The starting design was an antibody Fv that sat against a largely helical face of a bacterial YdhG-like domain-containing protein, using its heavy-chain CDRs and CDR-L3. All structures and binding effects described here were computed rather than measured. Residues are numbered sequentially along each chain, not by an antibody convention.

Target sequence: MDISEQVEAYLVGLPEPKQADLRQVHARMLSDFPDSRLWFTDGTNEEGKVVANPNIGYGVFALTYADGSSREFYRVGMSANSSGISVYVLGLDDKTYLSRTYGAEIGKASVTGYCIKFTRLSAIDADVLHAAMSHGMTIDHTA

Starting design: VH: QVQLQQSGPELEKPGASVKISCKASGYTLDPLSSNWVKQSHGKSLEWIGLIFDDTGGPSYNQKFRGKATLTVDKSSSTAYMDLLSLTSEDSAVYFCARRDPENLTNYYWGSGTPVTVSS VL: DIELTQSPAIMSASPGEKVTMTCSASSSDNFLHWYQQKSGTSPKRWIYDASNLYSGVPGRFSGSGSGNSYSLTISSVEAEDDATYYCQQKIFGLRTFGSGTKVEIK

Co-folded model of the target and the binder:
């Protein structure tokens, strides 16, 4: 299956209202970033063991390790889990950036490090969530 | 001293547009967000929306979509609000409130920009 | 839909009196805040998350409540408390202000 089909299969399997909430966020990301890379990870490691929740990923940057090696990774990730919905904004230099910038304005969400977690899209300001995700898509990683 | 300087009073005809500014000075860091609030004479406060300095990503009260447009010029530390297709119902004082980047529980407020739309 | 009902709309008090005003919130799951606005000035954040005073707010002010019912109390009013007090709640991303309680000090 191509990546778009894998994402659709994941979304279809989600219970409501989580499915509707993720579909709304996903559609807006595709609309505003139509040329960005789309990812899907099923949360399995190389041995096929489940080690994380599935993630939809958007964009690409080079994740650099301490030894100087790097790999491509998504800039923004989104996942559903038993407690709600998690959005990851990766590649930030400052672990406090998300909470300082968006935390007071986003509504009923936990904003820590690189993660925004909420139970329902209706409990938060979806425009503020999209602003945070858009920031992750536009960070300049070439410096 | 942190100060927010809003543009001066506006008197306009129905159907016109107006652009209100809110310039921050005295900050050691740029403001993180700017909120806009409307207050008609003798009435309560209405939240119009907010905008973030980093991406210019706005959030609007649905009542004001199509009426208000929020923008920001990060280089001049100035937030803007355009009010379109003015009617007498748009006559109000418009406040900006910009988040204090050094104390995230705080906002600095402008003194307000009166807008009067004549019949 | 989303409404914050404040009572009373207007009240008079003499210096030293205790005053209490109420805010009926439409949702129990959202944070409630209070603002003070003196005539001719911009609003000021006064109380956050129902009961926490902002820096510089006099100790005679207190906030309480949960769920759908909230109160702001001034234990012993002073002339400088002459203002309108608004509750505010964020519901579904919308920041809604209450109708206001105008406190007039004689």
């Amino acid at each position: 299956m191509d990546i778009s089909e894998q994402v659709e299969a994941y979304l279809v399997g989600l219970p409501e209202p989580k499915q509707a909430d993720l579909r709304q966020v996903h559609a807006r990301m595709l609309s505003d970033f139509p040329d960005s890379r789309l990812w899907f990870t099923d949360g399995t490691n190389e041995e096929g063991k489940v080690v994380a929740n599935p993630n939809i990923g958007y964009g690409v940057f080079a994740l650099t390790y301490a030894d100087g090696s790097s790999r491509e990774f998504y800039r923004v990730g989104m996942s559903a889990n038993s407690s709600g919905i998690s959005v990851y904004v990766l590649g930030l230099d400052d672990k406090t950036y998300l909470s300082r910038t968006y935390g007071a304005e986003i509504g009923k969400a936990s904003v820590t490090g690189y993660c925004i977690k909420f139970t329902r899209l209706s409990a938060i300001d979806a425009d503020v969530l999209h602003a945070a995700m858009s920031h992750g898509m536009t960070i300049d990683h070439t410096a | 001293q942190v100060q927010l300087q809003q543009s001066g009073p506006e008197l306009e005809k129905p159907g016109a547009s107006v652009k209100i500014s809110c310039k921050a000075s005295g900050y050691t860091l740029d403001p993180l967000s700017s909120n806009w609030v409307k207050q008609s004479h003798g009435k309560s406060l209405e939240w119009i929306g907010l905008i973030f300095d980093d991406t210019g990503g706005p959030s609007y009260n649905q009542k004001f979509r199509g009426k208000a447009t929020l923008t920001v010029d990060k280089s001049s530390s100035t937030a803007y609000m355009d009010l379109l297709s003015l009617t007498s119902e748009d006559s109000a004082v418009y406040f900006c409130a910009r988040r204090d980047p050094e104390n995230l529980t705080n906002y600095y407020w402008g003194s307000g920009t009166p807008v009067t739309v004549s019949s | 839909d989303i409404e914050l009902t404040q009572s009373p709309a207007i009240m008079s008090a003499s210096p030293g009196e205790k005053v209490t005003m109420t805010c009926s919130a439409s949702s129990s799951d959202n944070f409630l805040h209070w603002y003070q606005q003196k005539s001719g000035t911009s609003p000021k954040r006064w109380i956050y998350d129902a009961s926490n005073l902002y820096s510089g707010v006099p100790g005679r002010f207190s906030g309480s409540g949960s769920g759908n019912s909230y109160s702001l109390t001034i234990s012993s009013v002073e002339a400088e408390d002459d203002a309108t007090y608004y509750c505010q709640q964020k519901i579904f991303g919308l920041r809604t202000f209450g109708s206001g309680t105008k406190v007039e000090i004689k």

The interface centred on target Glu105, which formed salt bridges with heavy-chain Arg99 and light-chain Arg95 and hydrogen bonds with heavy-chain Ser33 and Tyr107. Beside it, heavy-chain Phe52 lay against target Thr101, Tyr102, Val128 and Ala131. Heavy-chain Ser59 met an acidic patch formed by target Asp125 and Asp127.

## Design 1

Versus the starting design, the variant with heavy-chain Ser33Val and light-chain Lys90Arg and Gly93Asn was predicted to be the stronger binder. Val33 exchanged a hydrogen bond to target Glu105 for packing against it. Whereas Lys90 had bonded to the target backbone at Ala104 and Glu105, Arg90 bonded to it at Ala123 and rested on Gly107. Asn93 lay against target Asp125, which glycine had only grazed. Closer packing may explain the gain, though no mutation could be credited alone. All three were carried forward.

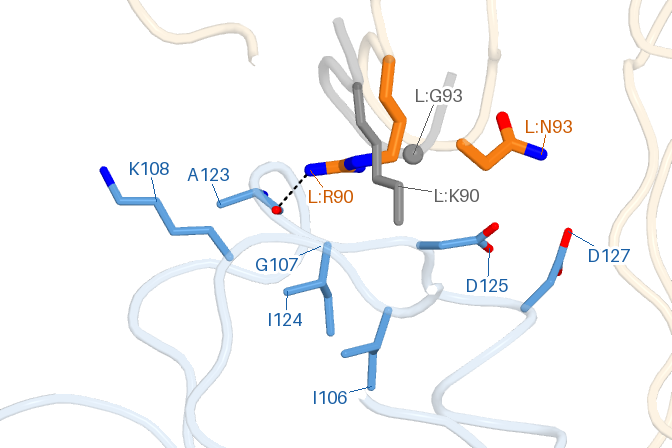
Light-chain Lys90Arg and Gly93Asn near target Gly107, Ala123 and Asp125, with old side chains in gray, new ones in orange and target residues in blue. Each close-up shows one of several predicted models, with close polar atoms joined by dashes; only those that persist from model to model count as bonds in the text.

## Design 2

With heavy-chain Pro58Ala and Ser59His and light-chain Arg90Pro, predicted binding fell far short of the best design so far. The variant could not be placed reliably, so its contacts were unknown. Ser59 had hydrogen-bonded to target Asp125 and Asp127, where histidine may have been too bulky, and proline could not have reproduced the bond from Arg90 to target Ala123.

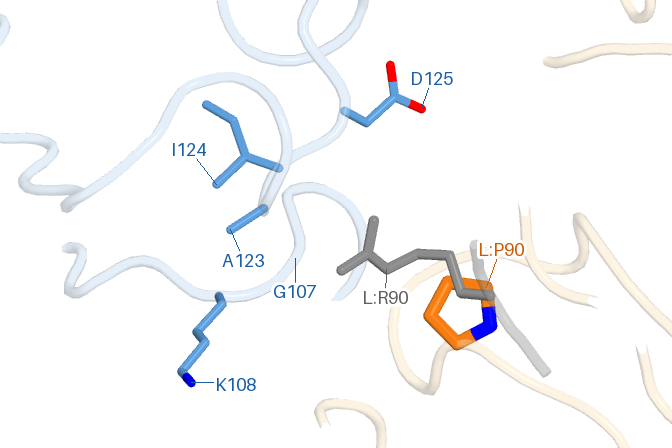
Light-chain Arg90Pro laid onto the earlier design's pose, near target Gly107 and Ala123.

## Design 3

When heavy-chain Val33Pro, Asp54Asn and Thr55Val were introduced, predicted binding dropped sharply. Pro33 still touched target Glu105, and Val55, like threonine, only skimmed the surface. Asn54 kept the hydrogen bonds to target Tyr97 and Tyr102 but lost contact with His135. These modest changes did not explain so large a loss, although a neutral amide may accept weaker hydrogen bonds than a carboxylate, and proline may have strained CDR-H1.

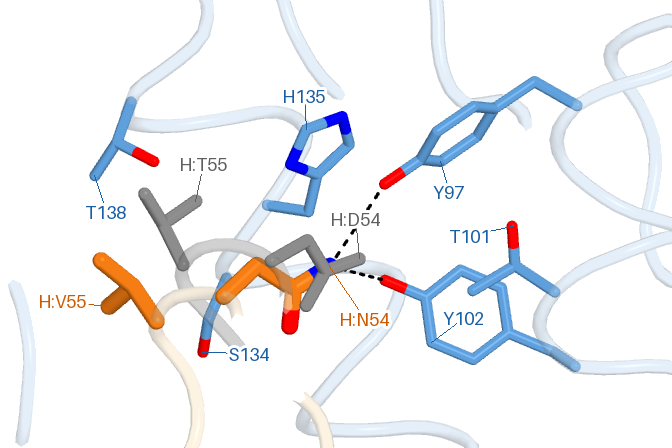
Heavy-chain Asp54Asn and Thr55Val near target Tyr97, Tyr102 and His135.

## Design 4

Versus the best design so far, the variant with heavy-chain Pro31Leu and light-chain Phe92Lys was predicted to bind about equally well. Neither residue at position 31 made lasting contact, and Lys92 lay against target Ser122 as phenylalanine had, suggesting that an aromatic ring was unnecessary there. Light-chain Arg90 gained a bond to the backbone of target Glu105, without evident net benefit. Neither mutation was kept.

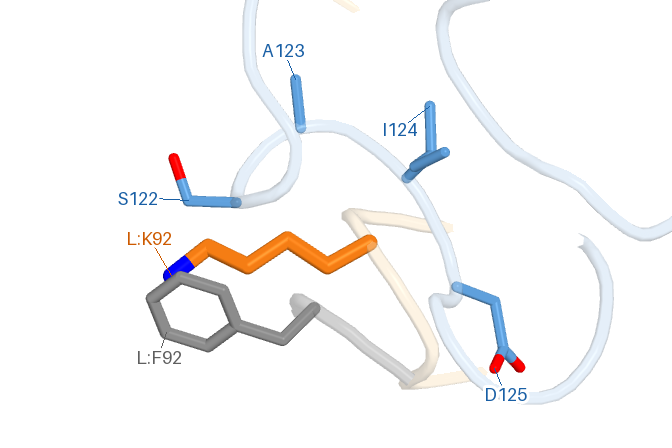
Light-chain Phe92Lys beside target Ser122 to Asp125.

## Design 5

The variant with heavy-chain Asp30Thr and Tyr107Phe underperformed the best design so far in modelled binding. Position 30 had no stable contact before or after. Phe107 lacked the hydroxyl that had bonded to target Glu105 and now scarcely reached that residue. Removing a donor from this closely surrounded carboxylate was the likelier cause.

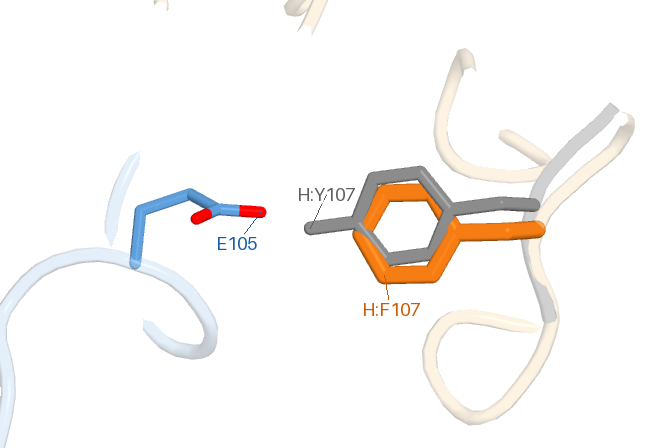
Heavy-chain Tyr107Phe beside target Glu105.

## Design 6

When heavy-chain Thr55Ile and Arg99Lys were made, computed binding went down. Lys99 bonded to the backbone of target Arg100 but did not retain the salt bridge to Glu105, while Ile55 settled against target Thr138. Heavy-chain Phe52 also lost contact with target Glu105, and heavy-chain Asp54 its bond to target Tyr97. New contacts, including a bond from heavy-chain Asn35 to Glu105, apparently did not compensate. Arginine's reach and forked head may therefore have mattered beyond its charge.

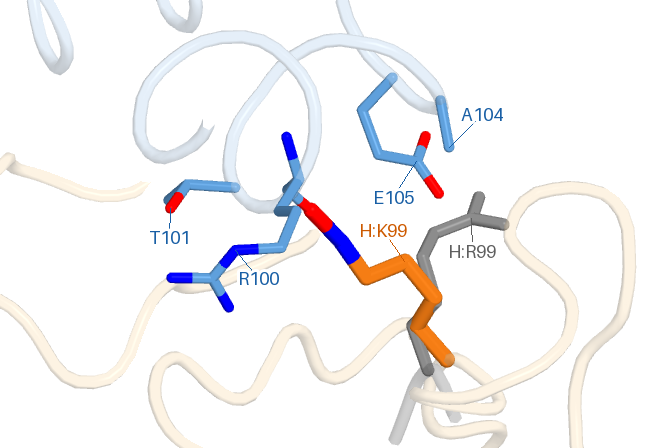
Heavy-chain Arg99Lys among target Arg100, Thr101, Ala104 and Glu105.

## Design 7

Compared with the best design so far, the variant with heavy-chain Pro101Asp and light-chain Phe92Glu was expected to be the stronger binder. Pro101 had made no lasting contact, whereas Asp101 formed a salt bridge with target Arg100. Glu92 only brushed target Ser122, where phenylalanine had packed. The new charge pair was the more plausible source of the gain, though it was not tested alone. Both mutations were retained.

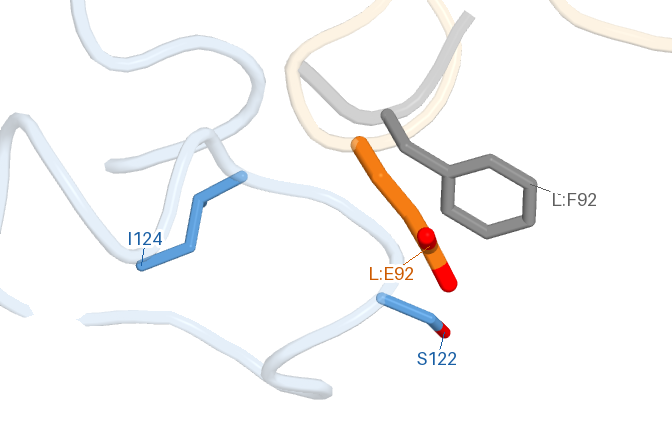
Light-chain Phe92Glu near target Ser122 and Ile124.

## Design 8

With heavy-chain Ser59Asn and light-chain Phe31Glu, modelled binding greatly underperformed that of the best design so far, and no dependable complex emerged. Phe31 had not engaged the target, so suspicion fell on position 59. The small serine hydroxyl had bonded to target Asp125 and Asp127, an arrangement that a longer amide might not fit.

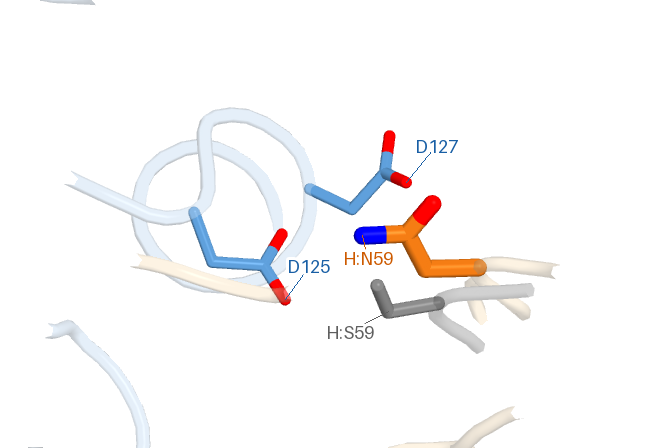
Heavy-chain Ser59Asn superimposed on the earlier design's pose, with target Asp125 and Asp127.

## Design 9

Making heavy-chain Leu50Asp and Thr55Ser sent predicted binding steeply down, and the variant's position on the target was uncertain. Leu50 had lain against target Glu105, so aspartate would probably have brought like charges together. Thr55 had by now come to rest on target Ser134 and His135, and losing its methyl group may have added to the cost.

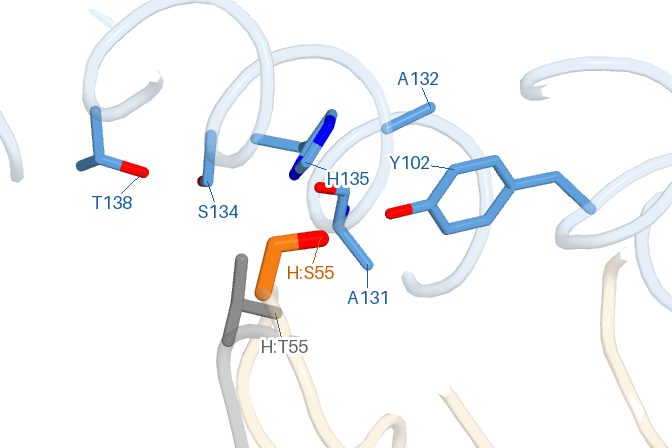
Heavy-chain Thr55Ser laid onto the earlier design's pose, near target Ser134, His135 and Thr138.

## Design 10

Versus the best design so far, the variant with heavy-chain Gly57Val and Pro58Ala was predicted to bind more strongly. Val57 reached target Ala131, adding a nonpolar contact that glycine had lacked, while position 58 remained at the fringe of target Asp127. Light-chain Arg90 also gained a bond to the backbone of target Glu105. The valine's fit against the helix offered the simplest explanation, and the two mutations went forward together.

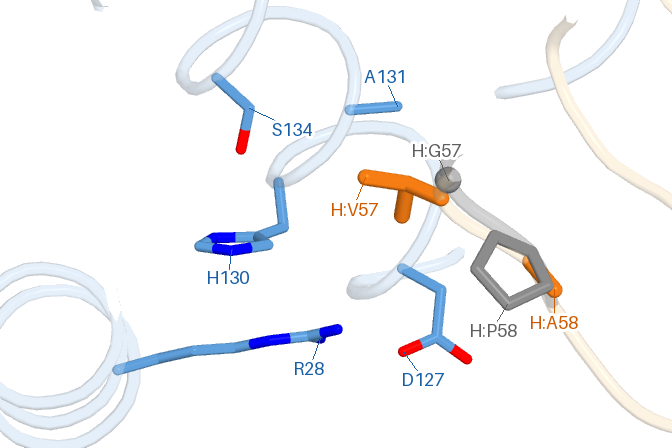
Heavy-chain Gly57Val and Pro58Ala near target Asp127, His130 and Ala131.

## Design 11

With heavy-chain Phe52His, Ala58Pro and Asp101Tyr, computed binding lagged far behind the best design so far. No trustworthy placement was obtained. The smaller, more polar histidine probably suited the pocket around target Tyr102, Val128 and Ala131 poorly, and tyrosine could not preserve the salt bridge to target Arg100. Restoring Pro58 seemed less suspect, since earlier designs had accommodated it.

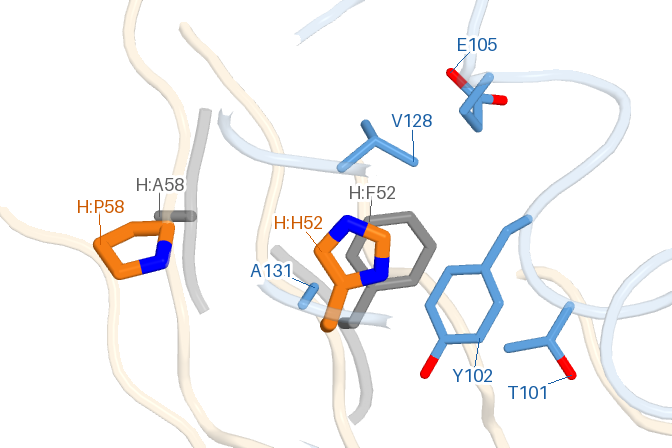
Heavy-chain Phe52His and Ala58Pro, with target Tyr102, Glu105, Val128 and Ala131.

## Design 12

When heavy-chain Thr105Gln and light-chain Phe31Glu were introduced, predicted binding went up. Gln105, like threonine, made no stable contact. Glu31 just approached target Gly107 and Lys108, where attraction to the lysine may have helped. Light-chain Arg90 switched its backbone bond from target Glu105 to Ala123, light-chain Glu92 settled onto target Ser122, and light-chain Arg95 lost its salt bridge to target Glu105. These mixed changes gave no clear explanation, but the result strengthened the case against Ser59Asn in design 8. Both mutations were kept.

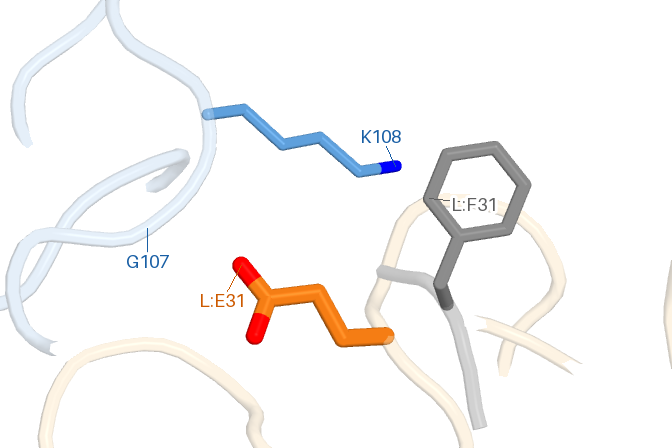
Light-chain Phe31Glu near target Gly107 and Lys108, with the old binder laid onto the new pose.

## Design 13

Against the best design so far, the variant with heavy-chain Ser59Thr and light-chain Glu92Asp was predicted to be the weaker binder. Thr59 preserved the hydrogen bonds to target Asp125 and Asp127, but the shorter Asp92 no longer reached target Ser122. Light-chain Arg90 lost its bond to target Ala123, although light-chain Arg95 recovered its salt bridge to target Glu105. Either a looser CDR-L3 or crowding by the threonine methyl could have been responsible.

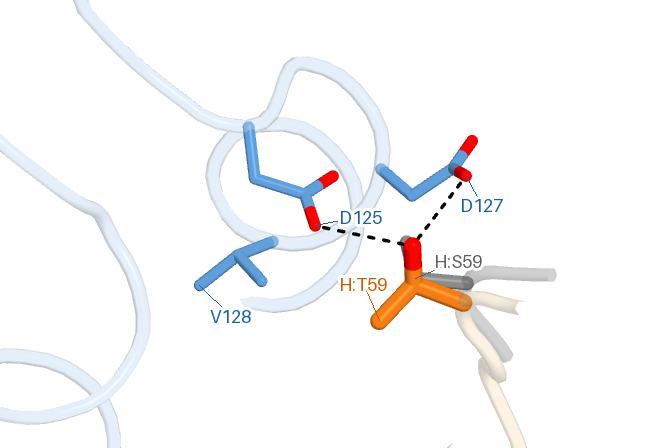
Heavy-chain Ser59Thr beside target Asp125, Asp127 and Val128.

## Design 14

The variant with heavy-chain Arg99Pro and light-chain Arg90Asn underperformed the best design so far by a wide margin in predicted binding. Pro99 lost the salt bridge to target Glu105 and the bonds to the backbone of Arg100 and Thr101. Asn90 left target Gly107 and Ala123 and merely grazed Ala104. The salt bridge from heavy-chain Asp101 to target Arg100 and the bond from heavy-chain Ser59 to target Asp127 also disappeared. Despite some new contacts elsewhere, removing both arginines seemed to unsettle the wider interface.

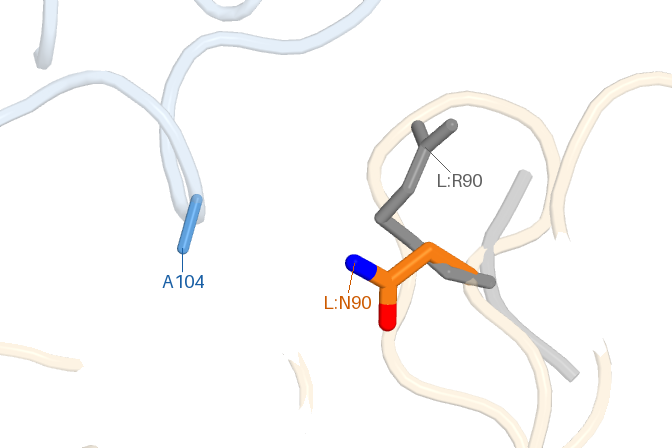
Light-chain Arg90Asn near target Ala104, with the old binder laid onto the new pose.

## The final design and its interface

Design 12 was the best overall, with a confidently modelled interface and far better predicted binding than the start. It carried heavy-chain Ser33Val, Gly57Val, Pro58Ala, Pro101Asp and Thr105Gln, and light-chain Phe31Glu, Lys90Arg, Phe92Glu and Gly93Asn.

Final design: VH: QVQLQQSGPELEKPGASVKISCKASGYTLDPLVSNWVKQSHGKSLEWIGLIFDDTGVASYNQKFRGKATLTVDKSSSTAYMDLLSLTSEDSAVYFCARRDDENLQNYYWGSGTPVTVSS VL: DIELTQSPAIMSASPGEKVTMTCSASSSDNELHWYQQKSGTSPKRWIYDASNLYSGVPGRFSGSGSGNSYSLTISSVEAEDDATYYCQQRIENLRTFGSGTKVEIK

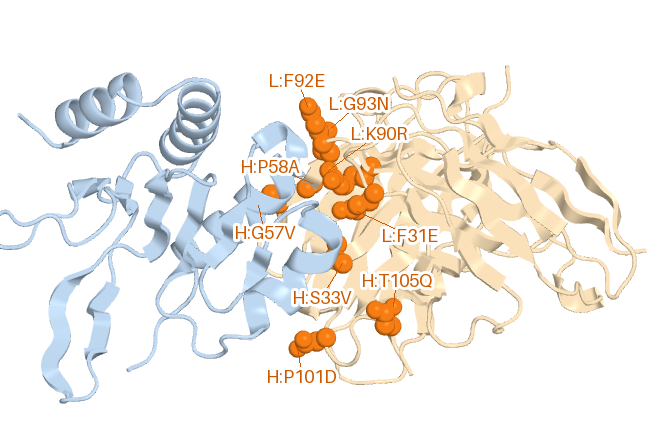
The whole final complex, with the target in pale blue, the binder in pale orange and side chains that differ from the start as orange spheres.

Because mutations came in groups, preferences at single positions remained inferences. The predictions favored surrounding target Glu105 with an arginine at heavy-chain 99, a tyrosine hydroxyl at 107 and aliphatic side chains at 33 and 50. Along the target helices, they favored nonpolar packing from heavy-chain Phe52 and Val57, with carboxylates at heavy-chain 54, for target Tyr97 and Tyr102, and at heavy-chain 101, for target Arg100. The target's acidic Asp125 and Asp127 were best met by the small hydroxyl of heavy-chain Ser59, together with light-chain Asn93 and Arg95. Long light-chain side chains suited the neighbouring surface, with Arg90 reaching the target backbone, Glu92 touching target Ser122 and Glu31 lying near target Lys108.

The predictions disfavored designs that enlarged heavy-chain Ser59, placed an acid at heavy-chain 50, made heavy-chain 52 polar, or removed the charge of heavy-chain Asp54 or the hydroxyl of heavy-chain Tyr107. They likewise argued against proline at heavy-chain 33, and against trading heavy-chain Arg99 or light-chain Arg90 for anything shorter.